# Side-chain swaps in a nanobody against a bacterial DNA glycosylase

The surface this nanobody covers is a patch of strands and neighbouring loops that takes in the target's C-terminal tail. The target is a putative bacterial 3-methyladenine DNA glycosylase.

Target sequence: MSVMLGKSFFNRSAVKVAHDLIGCVLVRRVRGRTRRFLITEVEAYEGPKDLASHASRGKTKRNEIMFGPAGYIYVYFVYGMHWMLNIVTGKKDYPAAVLIRDIEGYSGPARLTKALSITGELNCKLLGKKIGLWIESGMSISSKNILRTPRIGVAYAGPVWSKKLYRFLLKEK

Starting nanobody: QLQLVESGGGLVQAGGSMRLSCAASRNIRYFQLGWHRQAPGKQRELVAKIFLVDTTYADSVKGRFTISRDNTKNTVYLQMNSLKVEDTAVYYCAAERLFNGERYWGQGTQVTVSS

Here is the predicted structure of the unmutated complex.
Amino acid sequence: MSVMLGKSFFNRSAVKVAHDLIGCVLVRRVRGRTRRFLITEVEAYEGPKDLASHASRGKTKRNEIMFGPAGYIYVYFVYGMHWMLNIVTGKKDYPAAVLIRDIEGYSGPARLTKALSITGELNCKLLGKKIGLWIESGMSISSKNILRTPRIGVAYAGPVWSKKLYRFLLKEK
Amino acid sequence: QLQLVESGGGLVQAGGSMRLSCAASRNIRYFQLGWHRQAPGKQRELVAKIFLVDTTYADSVKGRFTISRDNTKNTVYLQMNSLKVEDTAVYYCAAERLFNGERYWGQGTQVTVSS
């Protein structure tokens, strides 16, 4: 039986959480139907000095949940058409989060949120069965199956932060 | 529901080689795939398993057997070299979805190694 991941799992560095989420299971319940998907790609956004993070420009009304407790959902809208699913990590008042980029069957952060009916209504809510979105333990994935790369689309973050290996994904064979 | 069909078994002389195939009815990329075998009067035992790039072999077959997969064909293979009479068994393909323990078996294929 898989175990729902709680605050203690997410109350760690975003980099460690992103790595450890590979092989965990994203669970979505909508109107009594529960679907489970292997998490296959995650990016970390690690603190106020991470120039790729929304938090690098300070706390705003949009990003204030990033400064909140671990395990809270940060969902934001981009390009007028796409929702991005993030989970807050680390201690309260330290702005860090992980972005879920790929799940089994749905490659791309916008594609997975569309498939799972994830929208702004989940923003600022705690992961859990009450809201119908949570993460369960999967299997421990050996490091030789996990590739670390720079994050996608963060060239604006400059030469140091755009090259951080904060993207974790299952290797293609 | 996942269906698995083994092929490639038969009779082979000791020292010979044989390749087993297992065709899956749908995508198997994120399954742990394996071969098990059952000799007469014995319990079914793991021979080899593969998940992504990770492979594991029973001690009795290390260096002689190789598991591989082709995700574009939804197929897993077992290359068996330097076969011994002790390798005689029915070989079963298995697929397991690790996060929920869901497991599927093929019907098996007989491998007989003659001296």

All structures and binding effects here are computed, not measured. Residues are numbered sequentially along each chain, without an antibody numbering scheme. Each trial alters the best nanobody so far, called the incumbent.

## Trial 1: phenylalanine 51 to asparagine

The starting nanobody cannot be placed reliably on the target, so its Phe51, in CDR2, has no assignable contacts. What does a small, polar asparagine do here?

Predicted binding is reduced, and the start remains the incumbent. The variant's placement is also uncertain, so contacts cannot explain the loss.

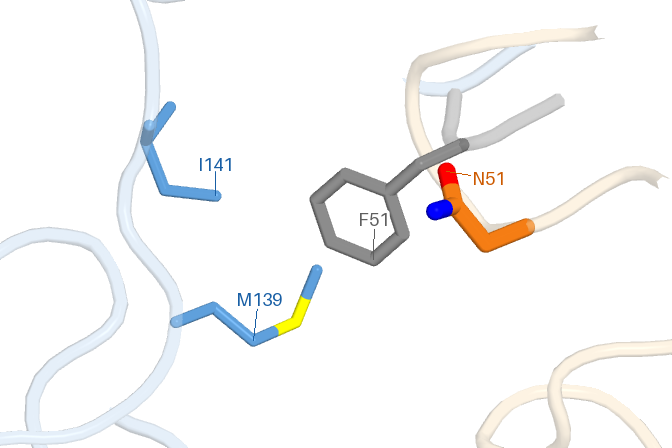
Phenylalanine 51 to asparagine near target Met139 and Ile141, with the old side chain gray, the new one orange and target residues blue. Dashes in these pictures mark polar contacts in a single prediction; the text goes by what most predictions agree on, which may be fewer bonds.

## Trial 2: asparagine 100 to arginine

The binder's Asn100, in CDR3, likewise has no known partner. Does a long, positive arginine make a difference?

Predicted binding is essentially unchanged, and the swap is dropped. The nanobody still has no dependable position.

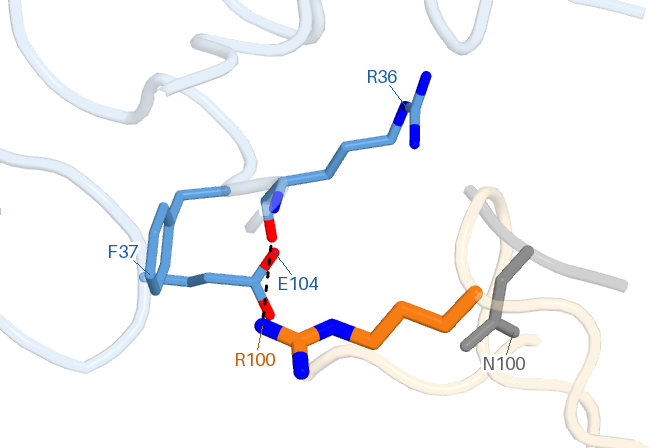
Asparagine 100 to arginine near target Arg36, Phe37 and Glu104, with the old binder laid onto the new pose.

## Trial 3: leucine 52 to tryptophan

How does a bulky tryptophan fare in place of CDR2's Leu52, whose contacts are also unknown?

It reduces predicted binding, so leucine stays. Without a trustworthy complex, the cause remains open.

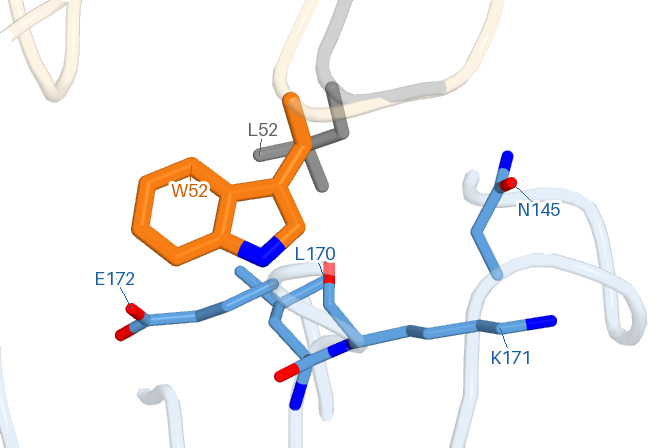
Leucine 52 to tryptophan near target Asn145, Leu170, Lys171 and Glu172.

## Trial 4: arginine 29 to lysine and aspartate 54 to glutamine

Neither Arg29 in CDR1 nor Asp54 in CDR2 has defined contacts. What if lysine keeps the first one's charge while glutamine removes the second's?

Predicted binding is greatly improved, giving a new incumbent with a credible pose. Its Lys29 forms a salt bridge with target Glu172, while its Gln54 hydrogen-bonds to target Asn145 and the backbone of Ser140 and Ser142. An amide can both donate and accept hydrogen bonds, which may suit this loop, but neither swap can be credited alone.

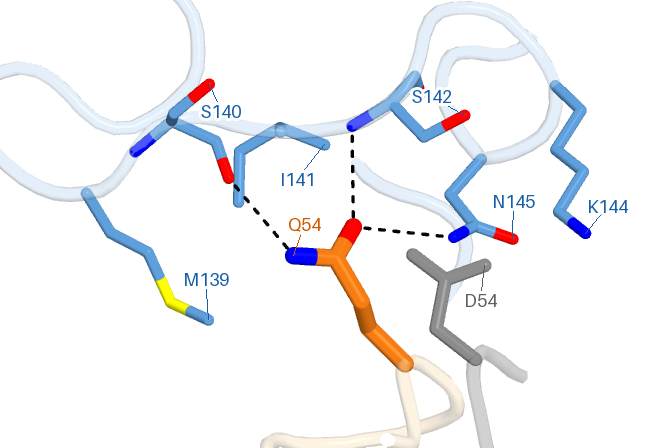
Aspartate 54 to glutamine beside target Ser140, Ile141, Ser142 and Asn145.

## Trial 5: leucine 52 to valine

The binder's Leu52 now rests against target Leu170 and Glu172. What comes of shortening it to valine?

Predicted binding is improved, and valine is carried forward. It touches only target Glu172, while the binder's Tyr30 gains contact with target Thr40. The smaller side chain may let the neighbouring loop settle closer.

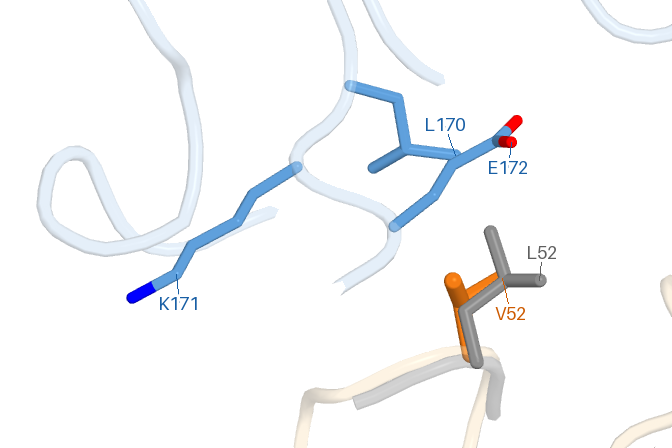
Leucine 52 to valine beside target Leu170, Lys171 and Glu172.

## Trial 6: valine 53 to tyrosine and glutamine 54 to tyrosine

The binder's Val53 lies against target Asn145 and the tail from Lys171 to Lys173. Its Gln54 touches target Ile141 and hydrogen-bonds to Ser140, Ser142 and Asn145. How do tyrosines at both positions compare?

Predicted binding is sharply reduced, and the incumbent stands. No reliable pose remains. Crowding or the loss of the amide's hydrogen bonds could be responsible.

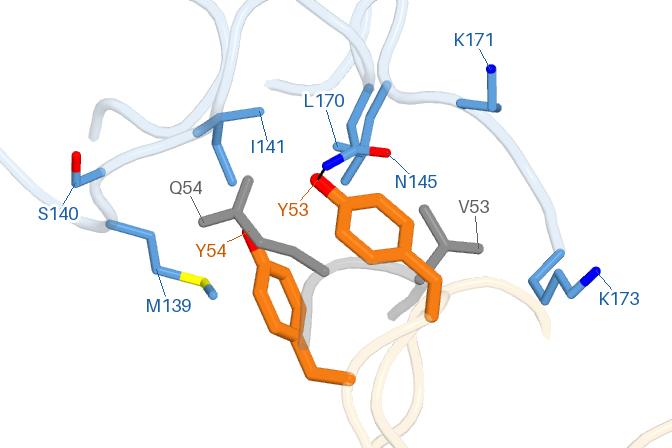
Valine 53 and glutamine 54 to tyrosine near target Ser140, Ile141, Asn145, Lys171 and Lys173.

## Trial 7: valine 52 to glycine

The binder's Val52 leans on target Glu172. What happens when glycine removes the side chain altogether?

The swap greatly reduces predicted binding and is discarded. The pose becomes uncertain, perhaps because glycine gives up packing and loosens CDR2. With leucine and tryptophan also considered, this position seems to prefer a compact side chain.

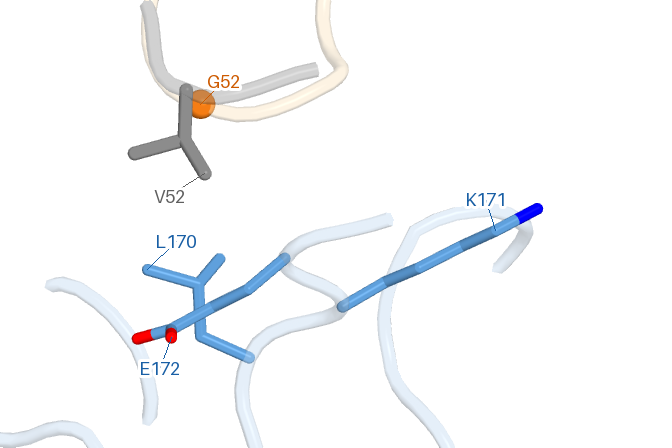
Valine 52 to glycine, laid onto the earlier pose beside target Leu170, Lys171 and Glu172.

## Trial 8: phenylalanine 99 to tyrosine

In CDR3, Phe99 sits against target Val25 and Arg36. Does adding tyrosine's hydroxyl matter?

Predicted binding is improved, and Tyr99 joins the incumbent. It contacts target Val25 and Leu38 and hydrogen-bonds to Glu104, although the binder's Leu98 leaves target Met139. The likely benefit is a polar link added to a ring that still covers nonpolar surface.

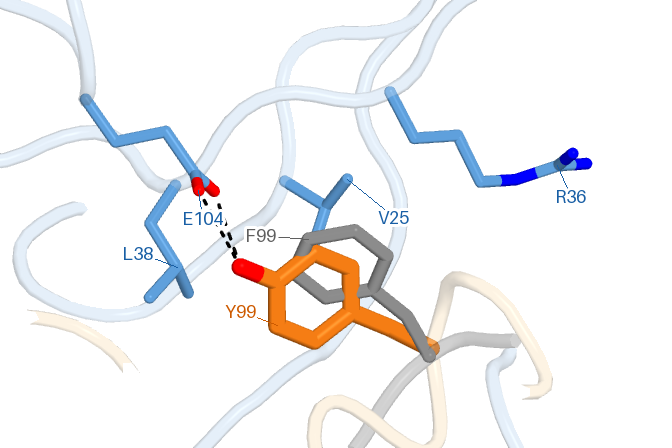
Phenylalanine 99 to tyrosine among target Val25, Arg36, Leu38 and Glu104.

## Trial 9: tyrosine 30 to aspartate and tyrosine 99 to arginine

CDR1's Tyr30 touches target Thr40 and Glu104 and hydrogen-bonds to Glu172. CDR3's Tyr99 spans target Val25, Leu38 and Glu104. What follows when they become aspartate and arginine?

Predicted binding is heavily reduced, so both tyrosines stay. The variant cannot be placed with confidence. Lost ring packing may contribute, as may an acid near the target's glutamates, but the effects cannot be separated.

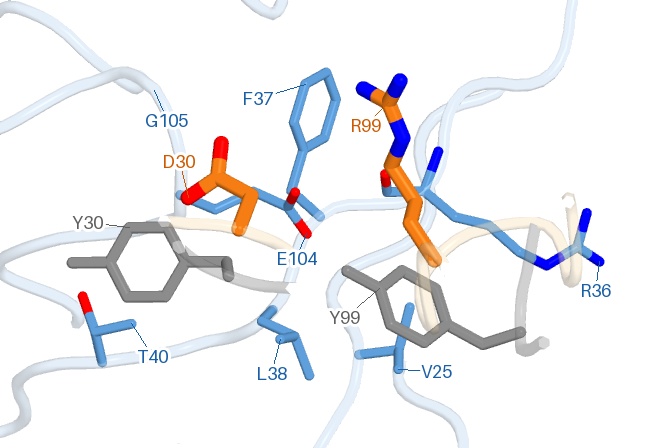
Tyrosine 30 to aspartate and tyrosine 99 to arginine, laid onto the earlier pose near target Val25, Leu38, Thr40 and Glu104.

## Trial 10: tyrosine 99 to leucine

The binder's Tyr99 covers target Val25 and Leu38 while bonding to Glu104. How does a purely nonpolar leucine serve?

Predicted binding is greatly reduced, and tyrosine is retained. Leucine meets target Val25 and Phe37 but makes no hydrogen bond. Target Met139 regains the binder's Leu98 and loses its Gln32. Since phenylalanine also trails tyrosine, nonpolar contact alone appears to fall short here.

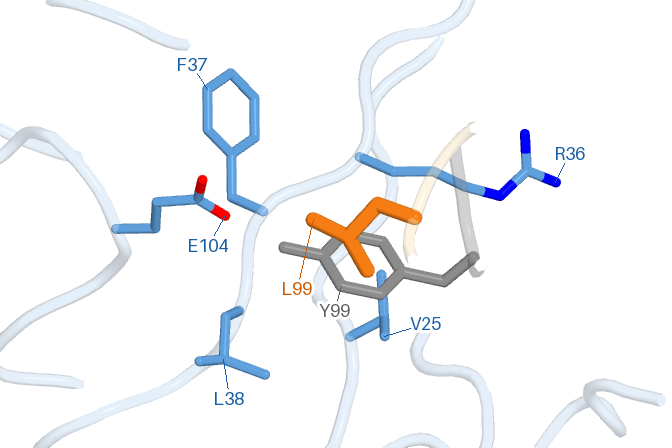
Tyrosine 99 to leucine among target Val25, Phe37, Leu38 and Glu104.

## Trial 11: arginine 97 to aspartate

CDR3's Arg97 forms a salt bridge with target Glu104. What does reversing its charge with aspartate do?

It strongly reduces predicted binding, and arginine stays. No dependable pose emerges, plausibly because the short, acidic side chain forfeits the bridge and may repel the glutamate.

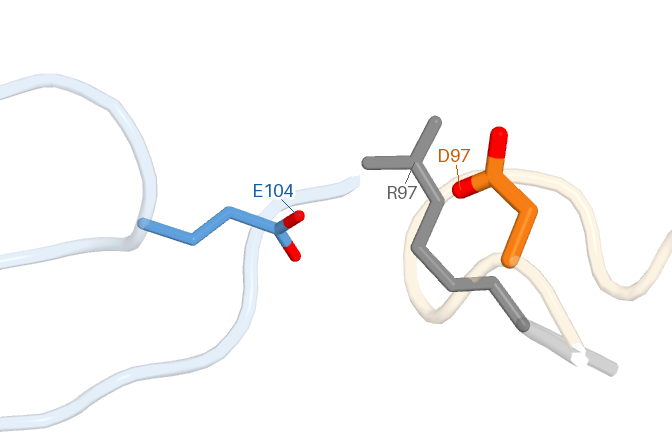
Arginine 97 to aspartate, laid onto the earlier pose beside target Glu104.

## Trial 12: valine 53 to tyrosine and tyrosine 99 to isoleucine

The binder's Val53 touches target Asn145 and the tail, and its Tyr99 engages target Val25, Leu38 and Glu104. How do tyrosine and isoleucine fare in their places?

Predicted binding is much reduced, and neither is kept. The new Tyr53 lies along the target's tail, hydrogen-bonding to the backbone of Glu172 and Lys173. The new Ile99 touches target Val25, Arg36 and Leu38, with no bond to Glu104.

Elsewhere in the binder, Leu98 regains target Met139, Val52 leaves target Glu172, and Gln54 loses its bond to target Asn145. The losses apparently outweigh the gains, though neither swap is isolated.

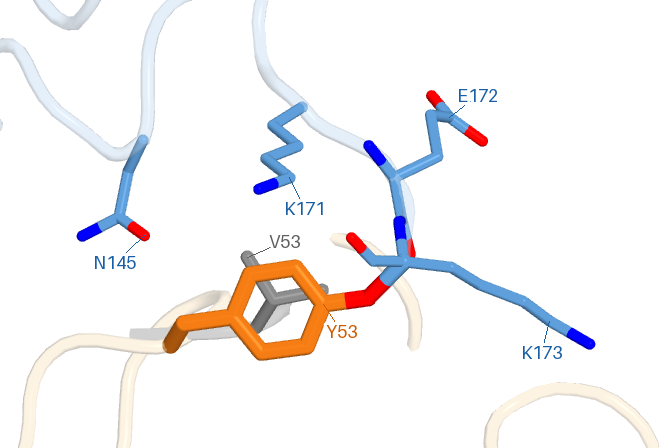
Valine 53 to tyrosine beside target Asn145, Lys171, Glu172 and Lys173.

## Trial 13: lysine 29 to tyrosine and arginine 97 to histidine

The binder's Lys29 pairs with target Glu172, and its Arg97 with target Glu104. What if tyrosine and histidine take over?

Predicted binding is steeply reduced, leaving the incumbent in place. The pose is no longer reliable. Both replacements are largely neutral, so lost salt bridges are a likely cause, with each one's share unknown.

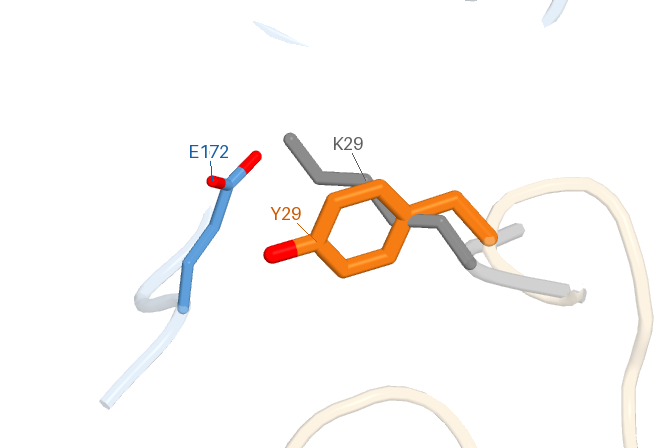
Lysine 29 to tyrosine, laid onto the earlier pose beside target Glu172.

## Trial 14: tyrosine 30 to histidine

The binder's Tyr30 rests on target Thr40 and Glu104 and bonds to Glu172. How does histidine's smaller polar ring compare?

Predicted binding is greatly reduced, and the swap is rejected. Histidine keeps target Thr40 and the Glu172 bond but loses Glu104.

The binder gains contacts through Lys29 with target Glu172, and through Arg97 and the Leu98 backbone with target Glu104. However, its Gln32, Phe51 and Val52 part from target Met139, Ile141 and Glu172, respectively. The smaller ring may shift how the whole nanobody sits.

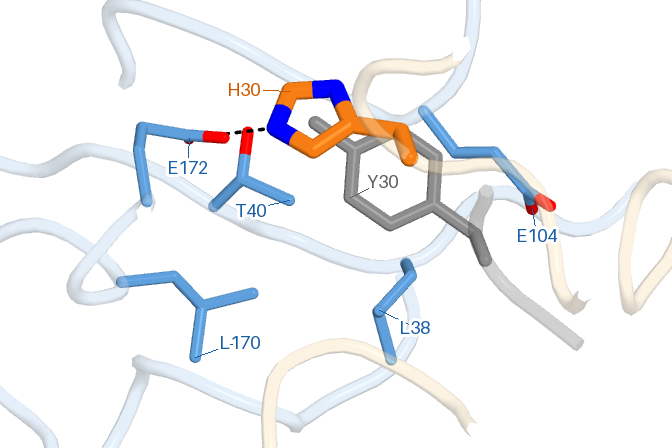
Tyrosine 30 to histidine among target Leu38, Thr40, Glu104, Leu170 and Glu172.

## Trial 15: asparagine 100 to arginine

In the incumbent, Asn100 only grazes target Arg36. What does arginine do in this setting?

Predicted binding is improved, making this the new incumbent. Its Arg100 lies against target Arg36, hydrogen-bonds to that residue's backbone and forms a salt bridge with target Glu104. The same swap makes no real difference in trial 2, which suggests that it helps only once CDR3 is held near these partners.

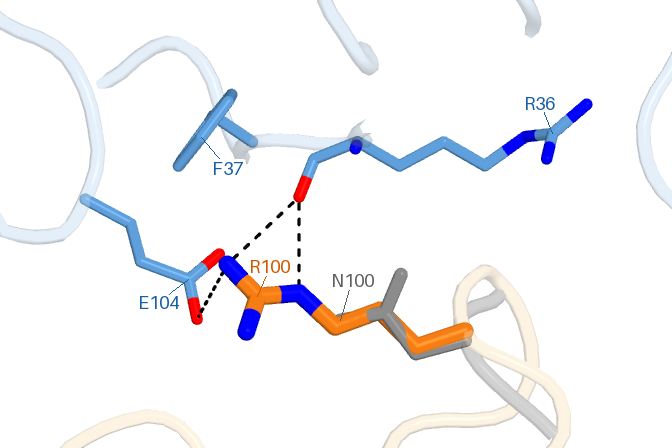
Asparagine 100 to arginine beside target Arg36, Phe37 and Glu104.

## Trial 16: tyrosine 30 to histidine

With Arg100 installed, the binder's Tyr30 still touches target Thr40 and Glu104 and bonds to Glu172. How does histidine fare now?

Again predicted binding is sharply reduced, and tyrosine stays. This time histidine keeps only target Glu104. Both attempts suggest that it is too short to reach all of tyrosine's partners at once.

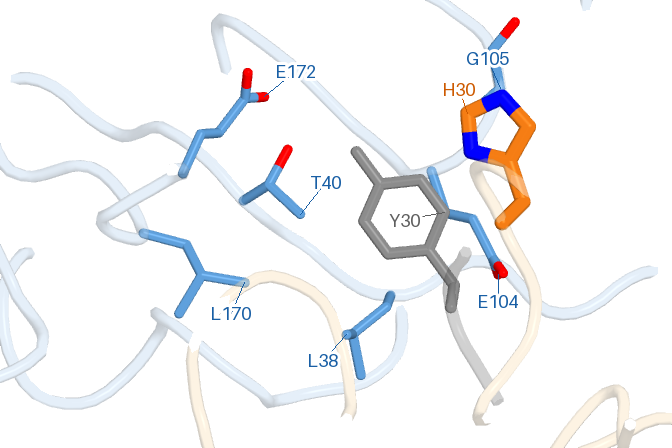
Tyrosine 30 to histidine near target Thr40, Glu104, Gly105 and Glu172.

## What this target wants from a binder

The best design comes from trial 15, with a confidently modelled interface and predicted binding greatly improved over the start. It carries arginine 29 to lysine, leucine 52 to valine, aspartate 54 to glutamine, phenylalanine 99 to tyrosine and asparagine 100 to arginine.

Final nanobody: QLQLVESGGGLVQAGGSMRLSCAASRNIKYFQLGWHRQAPGKQRELVAKIFVVQTTYADSVKGRFTISRDNTKNTVYLQMNSLKVEDTAVYYCAAERLYRGERYWGQGTQVTVSS

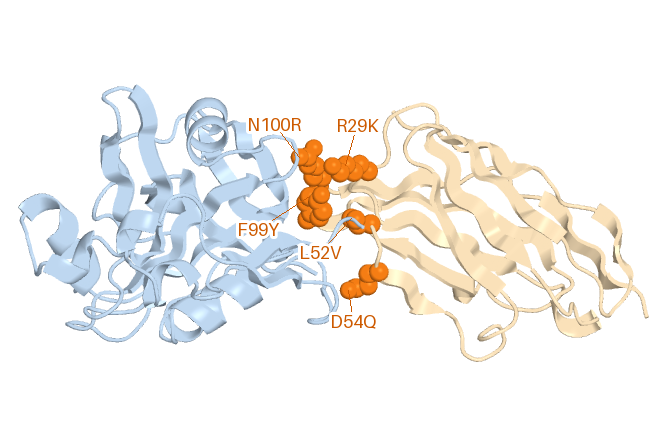
The final complex, with the target pale blue, the binder pale orange and side chains that differ from the start as orange spheres.

The predictions favor meeting the target's Glu104 and Glu172 with positive charges and tyrosines. The binder's Arg97, Arg100 and Tyr99 gather around the former, while its Lys29 and Tyr30 engage the latter. Each tyrosine supplies both packing and a hydrogen bond.

In CDR2, they favor compact valines at 52 and 53 against the target's tail, and glutamine at 54 for the loop around target Ser140. The binder's Phe51 covers a nonpolar patch of target Leu38, Met139, Ile141 and Leu170, and its Gln32 also touches that methionine.

The predictions argue against replacing either tyrosine, putting an acid at 97, or using glycine or a bulky residue at 52. On weaker evidence, from uncertain poses or paired swaps, they also discourage asparagine at 51, tyrosine at 53 or 54, and removing the positive charges at 29 and 97 together.